# An antibody Fv against cyanobacterial Ycf35

The binder covers a patch of Ycf35, a protein from Cyanophyceae, where several loops meet short stretches of strand and helix. The surface mixes aromatic rings, prolines and glycines with long, positively charged arginines. All structures and binding outcomes here are predictions, with no measurements behind them.

Target sequence: MSHFTTVRLELKNRAVLKATLEQLGFTVALDAAVRGYKGETTRADLVVRRPGGYDIGFRRVGDHLEMVADFWGVGSSAERLLAPIRQRYARNVLIETAAAQGFTVESEQVGEAGEVRVVIARWA

Starting Fv: VH: EVQLLESGGGLVQPGGSLRLSCAASGITFEDYDWLYWVRQAPGKGLEWIGSIVDDGGSKTYYADSAKGRFTISRDNSKNTLYLQMNSLRAEDTAVYYCARFLIEDYEEYWLWGQGTLVTVSS VL: DIQMTQSPSSLSASVGDRVTITCQASESVDYYELAWYQQKPGKAPKLLIYRNSNLASGVPSRFSGSGSGTDFTLTISSLQPEDFATYYCQQYDGFTLSWLTFGGGTKVEIK

Co-folded model of the target and the binder:
């Protein structure tokens, strides 16, 4: 009986997700085992390594990503973890899109509902 | 018995170097184990110095007081954690502890060594 | 960096007293956690409480931790002779544990 739970994500870009996780201070392994309860493991594309085990994995399933973990061992809900990940991810997508079009970032802010606004300038 | 044992402490002059070791017994250091150095100056509180985790290569984290002067490394095949201290100053005088974090059956545990004294004095 | 303000720096108490020690963090992030340690002279620290309020294995139930956000409390419900020691709070990132930040300590002395 597995203690792993999966959560479907709306996030699609693994490279942006990896950068997001690293910017939040996580240690990320690629194509690795997610450690769980009493040596149980599952495979994921990105694995957030945690001291003592109970890693957090992210893997592609069809056209979306999913998060997989033993959240009891992690000591946090998926929603608690995902809020800062989603916020940083959204910022990173905006910045990559702007950079590809020749813009630079002048400022950014986060609204009360968690939305991210990034001010860009083309002439930089 | 599971044990961490620090060694390599002693008297050193300002500007000198010293290498501390922390050997594990009864338990093995593996990839993705997080290991820590914490020091305590005489009569003072605890101060985190740095941390290390292996993940295909070592990733290290340092307190501001250690950056640029101290280097943490490890050798899992020898079950040993190291602290290389360079450009030592009088304020580095302290007992140096190594520590390891564990989770077993969803409970958190810390293993601490006994400490090794480093004295930096003319 | 997180700064931890621990108070009081010392206190005197009698066996049987209820003792309360506080710790305040400079910032709050959802996945930061707080631990409490006991240390006796010449010994390594001993974990008492982890993740704000969980009692570590083998620690007497007279110890309890409470609080969240930036404000945390260690309580000893009925002080025993073996409890005269220095106590430290420690904030850590509960997911990464890449850094640790200790409070300045509270020395509990016999009255």
């Amino acid at each position: 009986m597995s203690h792993f739970t999966t959560v479907r994500l709306e996030l699609k870009n693994r490279a942006v997700l990896k950068a997001t996780l690293e910017q939040l201070g996580f240690t990320v392994a690629l194509d690795a085992a997610v450690r769980g309860y009493k040596g149980e493991t599952t495979r994921a594309d990105l694995v957030v390594r945690r001291p003592g085990g109970y890693d957090i994995g992210f893997r592609r399933v069809g056209d979306h990503l999913e998060m997989v973990a033993d959240f009891w061992g992690v000591g946090s809900s998926a929603e608690r973890l995902l809020a800062p990940i989603r916020q940083r991810y959204a910022r990173n997508v905006l910045i990559e899109t702007a950079a590809a079009q020749g813009f630079t970032v002048e400022s950014e802010q986060v609204g009360e509902a968690g939305e991210v606004r990034v001010v860009i300038a083309r002439w930089a | 018995e599971v044990q961490l044992l620090e060694s390599g402490g002693g008297l050193v002059q300002p500007g000198g170097s010293l290498r501390l070791s922390c050997a594990a017994s009864g338990i093995t250091f593996e990839d993705y184990d997080w290991l820590y150095w914490v020091r305590q100056a005489p009569g003072k509180g605890l101060e985190w110095i740095g941390s290390i985790v292996d993940d295909g290569g070592s990733k290290t984290y340092y307190a501001d007081s250690a950056k640029g002067r101290f280097t943490i490394s490890r050798d899992n095949s020898k079950n040993t954690l190291y602290l290389q201290m360079n450009s030592l100053r009088a304020e580095d005088t302290a007992v140096y502890y190594c520590a390891r974090f564990l989770i077993e059956d969803y409970e958190e545990y810390w293993l601490w060594g006994q400490g090794t004294l480093v004295t930096v004095s003319s | 960096d997180i700064q931890m303000t621990q108070s009081p720096s010392s206190l005197s108490a009698s066996v049987g007293d209820r003792v309360t020690i506080t710790c305040q963090a400079s910032e709050s992030v959802d996945y930061y956690e707080l631990a409490w340690y006991q240390q006796k002279p010449g010994k390594a620290p001993k974990l008492l409480i982890y993740r704000n309020s969980n009692l570590a294995s083998g620690v007497p139930s007279r110890f309890s931790g409470s609080g969240s956000g930036t404000d945390f409390t260690l309580t000893i419900s009925s002080l025993q002779p073996e409890d005269f020691a220095t106590y430290y709070c420690q904030q850590y990132d509960g997911f990464t544990l890449s850094w640790l930040t200790f409070g300045g300590g509270t020395k509990v002395e016999i009255k």

Numbering is sequential along each chain. Binder residues are marked heavy or light, and all others belong to the target. Each variant is compared with the parent sequence, the best design up to that point.

## The rim and the heavy CDR3 loop

The first variant changes heavy lysine 59 to serine and light tyrosine 31 to aspartate. The lysine, in CDR2, grazes target Phe26 and Thr27, and the tyrosine, in CDR1, rests on Pro84. The pair is flagged as probably looser than the parent sequence. No reliable complex emerges. Losing a ring against proline may matter, but the swaps cannot be separated.

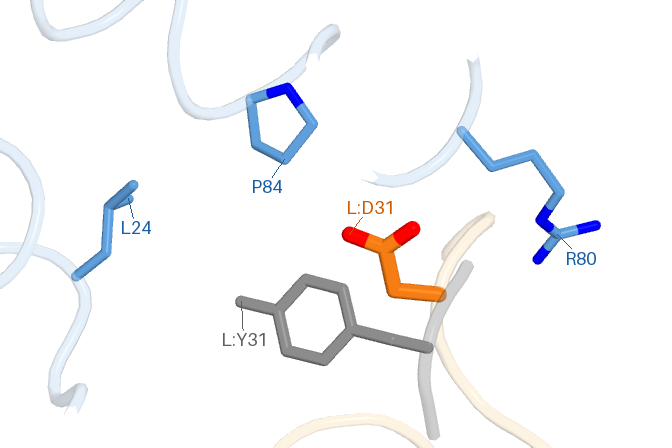
Light tyrosine 31 to aspartate near target Leu24, Arg80 and Pro84, with the old side chain gray, the new one orange and the target blue. Only one of the repeated predictions is pictured each time, with dashes for its possible hydrogen bonds; a bond that most other predictions lack is treated as absent in the text.

The next swap is heavy tyrosine 106 to arginine. This CDR3 tyrosine hydrogen-bonds to target His3 and Asp70 and lies among Tyr37, Tyr54, Trp72 and Gly73. The outcome is a large predicted loss of binding, with no dependable placement of the Fv. Arginine could in principle pair with Asp70, but it presumably fills this aromatic pocket poorly.

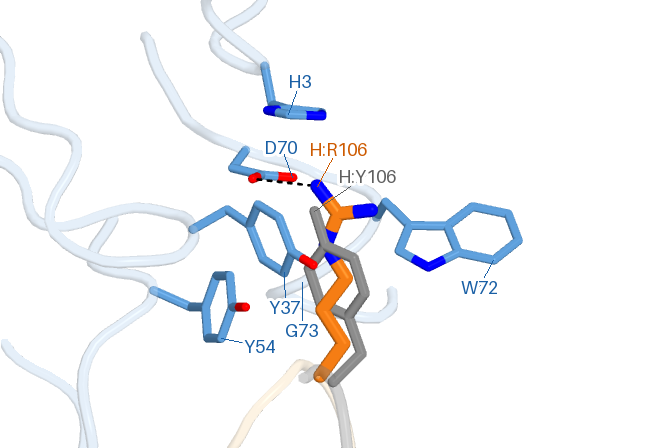
Heavy tyrosine 106 to arginine, with target His3, Tyr37, Tyr54, Asp70 and Trp72.

Heavy aspartate 105 to glycine comes with light leucine 97 to alanine. The aspartate only brushes target Tyr37 and Lys38, while the leucine, in light CDR3, touches Pro51. Predicted engagement improves, and both swaps enter the parent sequence. Heavy Gly105 makes a backbone hydrogen bond to Tyr54, and light Ala97 still reaches Pro51. Light Phe95 trades its backbone bond to Arg50 for packing, light Thr96 meets Gly25, and light Glu33 loses its salt bridge to Arg80. Smaller residues may let the loops settle closer, though neither swap can be credited alone.

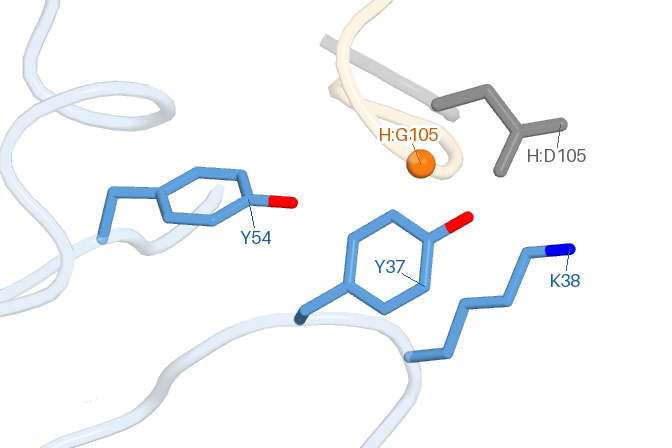
Heavy aspartate 105 to glycine, with target Tyr37, Lys38 and Tyr54.

Heavy glycine 105 to serine and heavy tyrosine 106 to phenylalanine alter the residue bonded to target Tyr54 and the one bonded to His3 and Asp70. This variant is probably far looser than the parent sequence and yields no trustworthy structure. Phenylalanine lacks the hydrogen-bonding hydroxyl, and serine may crowd the backbone; either could be responsible.

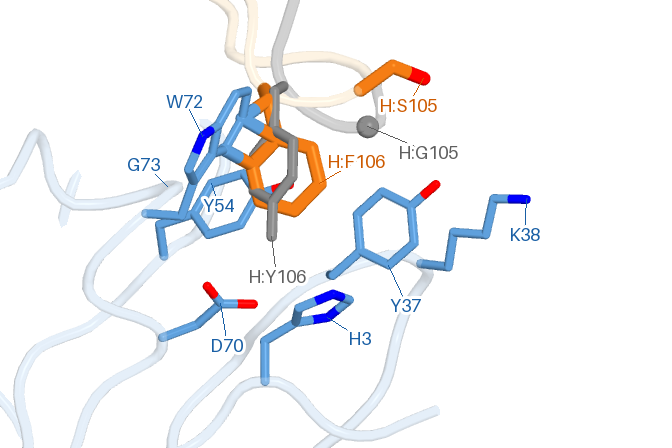
Heavy glycine 105 to serine and tyrosine 106 to phenylalanine, with target His3, Tyr54, Asp70 and Trp72.

## Around target Phe26 and Thr27

Light phenylalanine 95 to isoleucine replaces a CDR3 ring that touches target Phe26, Arg50, Ile56, Val74 and Leu81. The outcome is no real change in predicted binding, so phenylalanine stays. Isoleucine retains only Phe26 and Leu81, while light Tyr31 picks up Pro84. This greasy patch appears to accept a branched hydrophobic side chain as well as a ring.

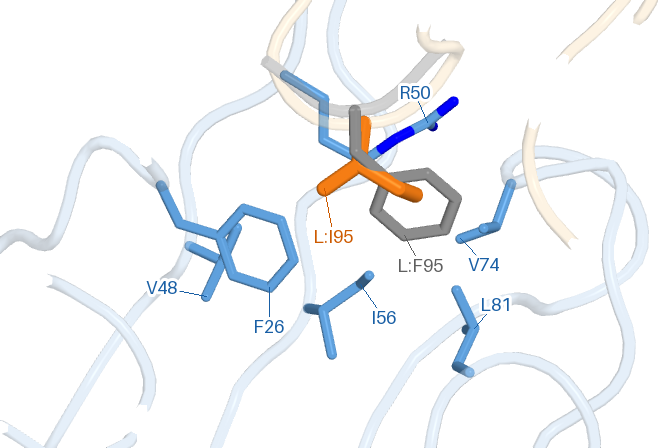
Light phenylalanine 95 to isoleucine, with target Phe26, Arg50, Ile56, Val74 and Leu81.

Heavy lysine 59 to tyrosine revisits the residue that skims target Phe26 and Thr27. Modelled engagement is comparable to that of the parent sequence, which is retained. The ring settles against Thr27, and light Tyr31 again meets Pro84. A contact this peripheral probably adds little.

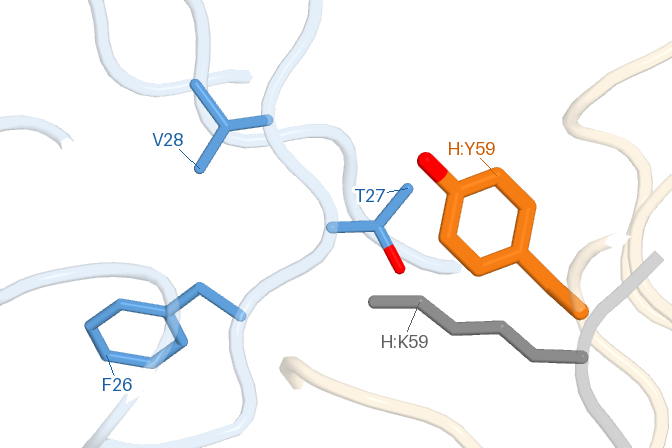
Heavy lysine 59 to tyrosine, with target Phe26, Thr27 and Val28.

## Heavy CDR3 and light CDR1

Heavy isoleucine 103 to tyrosine is combined with heavy glycine 105 to tyrosine. The isoleucine lies against target Gly52 and Tyr54, and the glycine bonds to Tyr54 through its backbone. The pair is probably looser than the parent sequence. Heavy Tyr103 adds Gly53 to its contacts, while heavy Tyr105 reaches Tyr37 and Lys38 without the backbone bond. The added surface may not compensate for that bond or for glycine's flexibility.

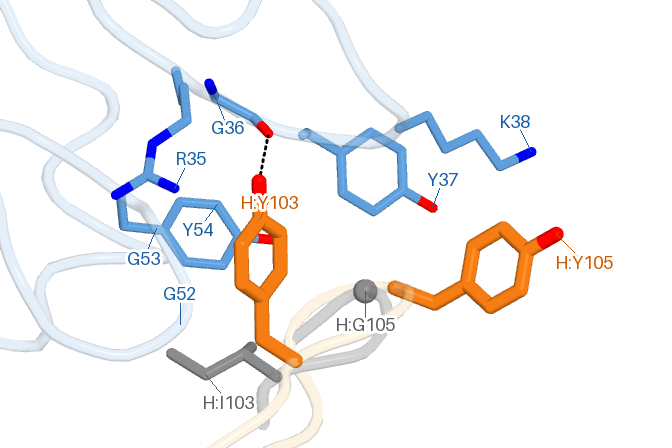
Heavy isoleucine 103 to tyrosine and glycine 105 to tyrosine, with target Tyr37, Lys38, Gly52, Gly53 and Tyr54.

Heavy phenylalanine 101 to leucine accompanies light aspartate 30 to glutamate. The former touches target Pro51 and the latter Arg80. The outcome is a predicted gain in binding, and both swaps are carried forward. Leucine keeps the proline contact, and glutamate forms a salt bridge with Arg80, plausibly because it reaches one carbon further. Light Glu33 also pairs with Arg50, and light Tyr31 contacts Pro84. Better charge pairing is a likely contributor, but neither swap is tested alone.

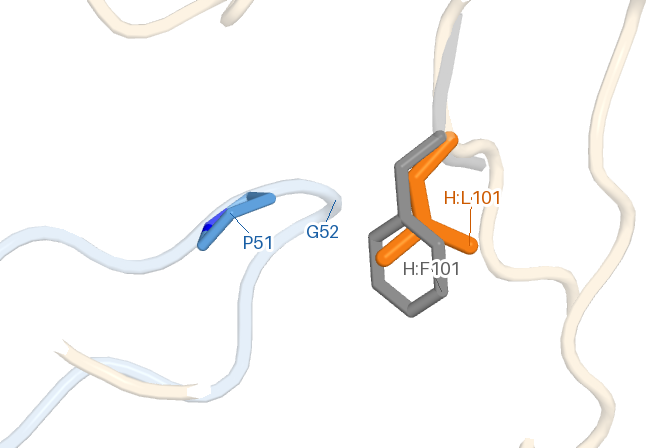
Heavy phenylalanine 101 to leucine, with target Pro51 and Gly52.

Heavy tyrosine 106 to lysine returns to the pocket formed by target His3, Tyr37, Tyr54, Asp70, Trp72 and Gly73. Predicted engagement falls sharply, and the complex cannot be modelled reliably. As with arginine, a positive charge offered to Asp70 seems no substitute for the flat ring and its hydroxyl.

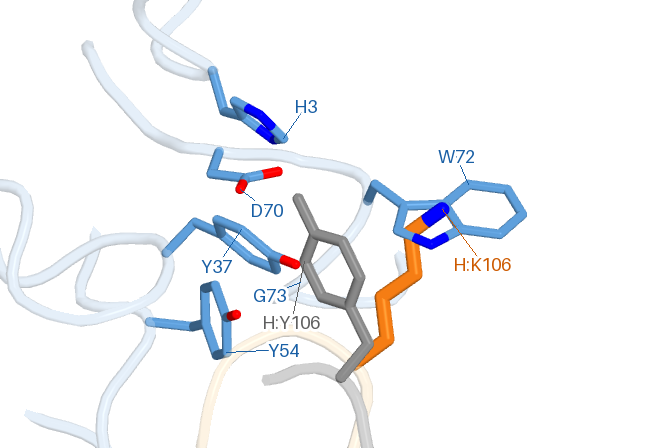
Heavy tyrosine 106 to lysine, laid onto the earlier design's pose, with target His3, Tyr37, Tyr54, Asp70 and Trp72.

## Heavy CDR1 and its neighbouring loops

Heavy tyrosine 32 to glutamate and heavy aspartate 55 to histidine replace a CDR1 residue lying against target Arg49 and a CDR2 residue touching Thr27. The variant is probably looser than the parent sequence. Glutamate forms salt bridges with Arg35 and Arg49, and histidine reaches Thr27, Ala29 and Arg49. However, heavy Trp34 loses Thr27 and Arg49, and light Ala97 leaves Pro51. Exposed salt bridges compete with water and may not repay the lost packing.

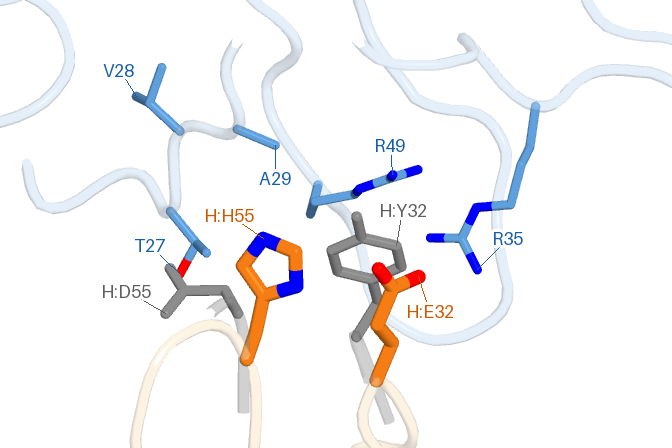
Heavy tyrosine 32 to glutamate and aspartate 55 to histidine, with target Thr27, Ala29, Arg35 and Arg49.

Heavy tyrosine 106 to threonine puts a small polar residue in place of the ring bonded to target His3 and Asp70. The outcome is a large loss of predicted binding, without a credible bound arrangement. Threonine has a hydroxyl but is probably too short to deliver it or to fill the pocket.

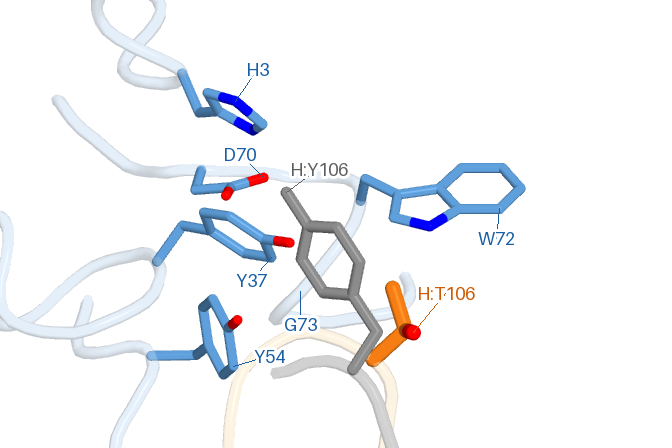
Heavy tyrosine 106 to threonine, laid onto the earlier design's pose, with target His3, Tyr37, Tyr54, Asp70 and Trp72.

Heavy tyrosine 32 to glutamine is paired with light glutamate 30 to leucine, changing the ring against target Arg49 and the acid bridged to Arg80. Modelled engagement is greatly reduced. The Fv shifts, so that glutamine meets Gly52 and bonds to it backbone to backbone, while leucine touches Pro84 and holds Arg80 through its own backbone. Heavy Val53 gains Pro51, but heavy Trp34 loses Thr27, Arg49 and Arg50. Giving up both a salt bridge and aromatic packing probably explains the result.

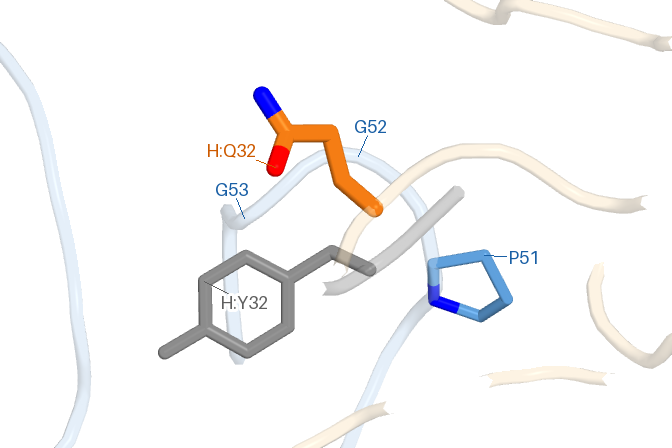
Heavy tyrosine 32 to glutamine, with the old binder laid onto the new pose, beside target Pro51, Gly52 and Gly53.

Heavy tyrosine 106 to phenylalanine now comes with light phenylalanine 95 to asparagine. The tyrosine occupies the pocket at target His3 and Asp70, and the light-chain ring touches Phe26, Arg50, Val74 and Leu81. The pair is probably looser than the parent sequence. The Fv repositions, placing heavy Phe106 against Phe26, Ile56, Leu81 and Ile85, while light Asn95 forms backbone bonds with Arg35 and Gly52. Heavy Ile103 gains Pro51, but heavy Tyr32 leaves Arg49, and heavy Trp34 and Asp55 leave Thr27. The hydroxyl-free ring may prefer the greasy patch that light position 95 vacates.

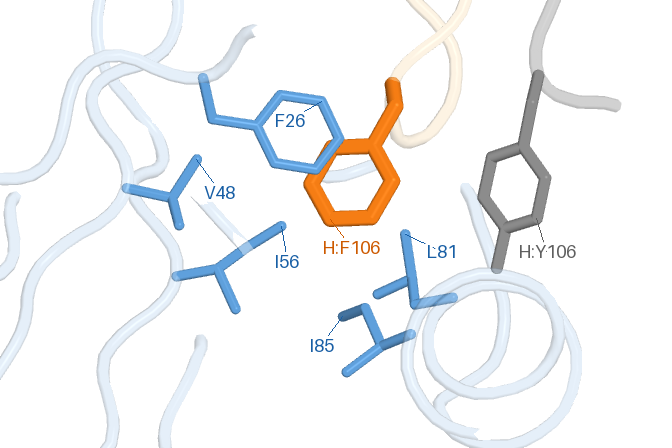
Heavy tyrosine 106 to phenylalanine, with the old binder laid onto the new pose, beside target Phe26, Ile56, Leu81 and Ile85.

Heavy tyrosine 32 to aspartate replaces the ring against target Arg49 with no other change. The outcome is a predicted loss of binding. Aspartate forms a salt bridge with Arg35 and light Phe95 gains Val48, but heavy Trp34 loses Thr27, Arg49 and Arg50. Heavy Trp34 loses contacts in every variant lacking this tyrosine, suggesting that the ring helps seat it.

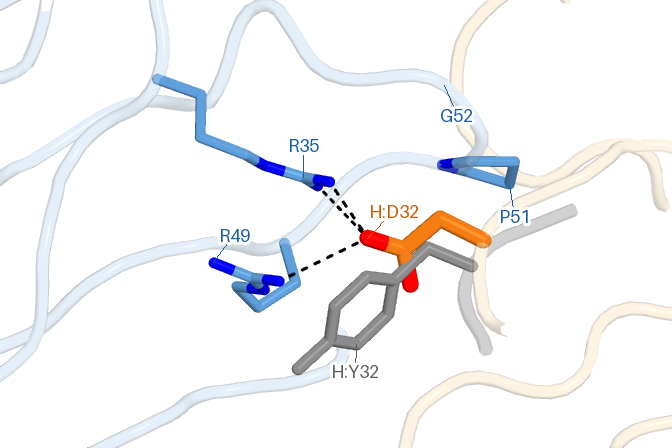
Heavy tyrosine 32 to aspartate, with the old binder laid onto the new pose, beside target Arg35, Arg49, Pro51 and Gly52.

Heavy tryptophan 34 to valine shrinks a side chain spanning target Thr27, Arg49, Arg50 and Pro51. Predicted engagement is reduced relative to the parent sequence. Valine keeps only Pro51, although light Phe95 gains Val48. The broad indole ring probably covers this loop in a way a short side chain cannot.

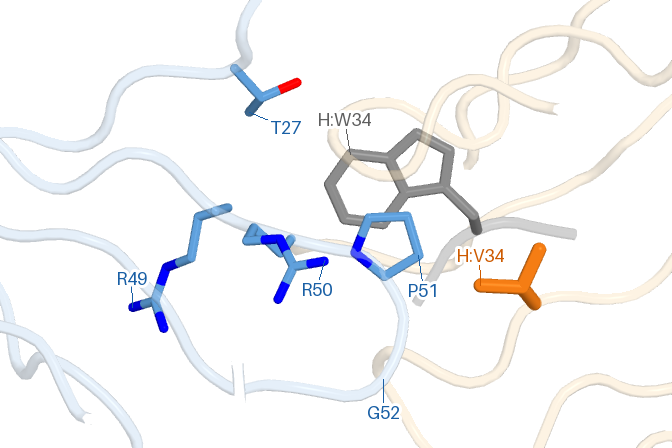
Heavy tryptophan 34 to valine, with target Thr27, Arg49, Arg50 and Pro51.

Heavy isoleucine 103 to tyrosine is now made alone, at the contact with target Gly52 and Tyr54. The variant is probably tighter than the parent sequence and replaces it. Tyrosine keeps the same partners, and light Arg51 gains a hydrogen bond to the backbone of Val74. A flat ring may lie better over glycine and tyrosine, though the contacts alone do not establish this. The result points to heavy Tyr105 as the liability in the earlier pairing, although the parent sequence has since changed.

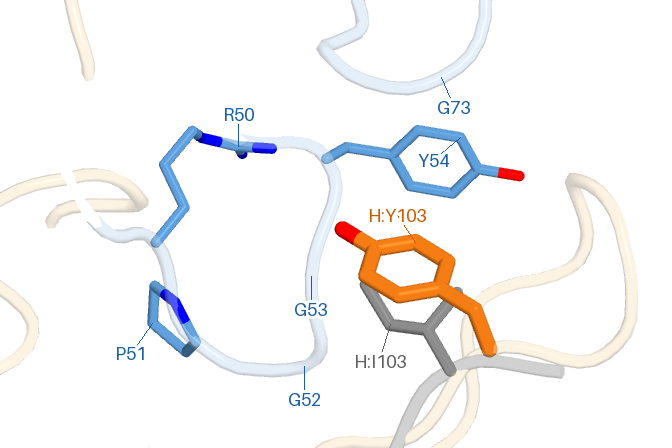
Heavy isoleucine 103 to tyrosine, with target Pro51, Gly52, Gly53 and Tyr54.

## The assembled interface

This last variant is the best overall, with a confidently modelled interface and far better predicted binding than the start. It carries heavy Leu101, Tyr103 and Gly105 together with light Glu30 and Ala97.

Final Fv: VH: EVQLLESGGGLVQPGGSLRLSCAASGITFEDYDWLYWVRQAPGKGLEWIGSIVDDGGSKTYYADSAKGRFTISRDNSKNTLYLQMNSLRAEDTAVYYCARLLYEGYEEYWLWGQGTLVTVSS VL: DIQMTQSPSSLSASVGDRVTITCQASESVEYYELAWYQQKPGKAPKLLIYRNSNLASGVPSRFSGSGSGTDFTLTISSLQPEDFATYYCQQYDGFTASWLTFGGGTKVEIK

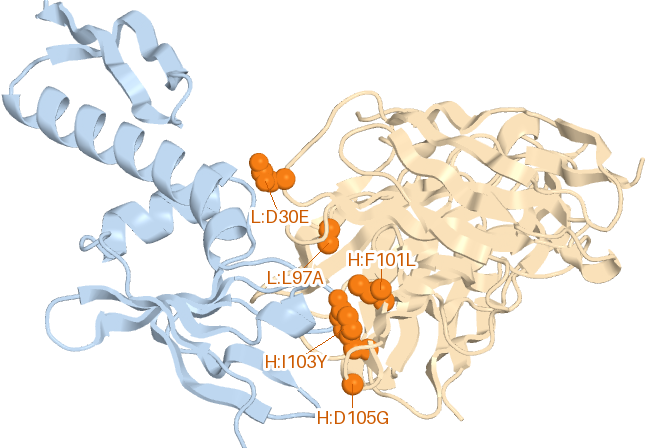
The whole final complex, with the target pale blue, the binder pale orange and side chains that differ from the start as orange spheres.

The predictions favor, above all, tyrosine at heavy 106, with its ring among the target's aromatic residues and its hydroxyl available to His3 and Asp70. Beside it they favor glycine at heavy 105 and tyrosine at heavy 103, both engaging target Tyr54. Heavy Tyr32 and Trp34 supply broad rings for Thr27 and the loop from Arg49 to Pro51, where the modest hydrophobic side chains of heavy Leu101 and light Ala97 suffice against the proline.

On the light chain, the favored design pairs Glu30 and Glu33 with target Arg80 and Arg50, and lays Tyr31 over Pro84. Light 95 suits a hydrophobic residue facing Phe26 and Leu81, either phenylalanine or isoleucine, while heavy 59 tolerates lysine or tyrosine.

The predictions argue against charged or small residues at heavy 106, a small one at heavy 34 and, less certainly, bulk at heavy 105. They also argue against trading the ring at heavy 32 for an acid, even when the acid finds an arginine partner.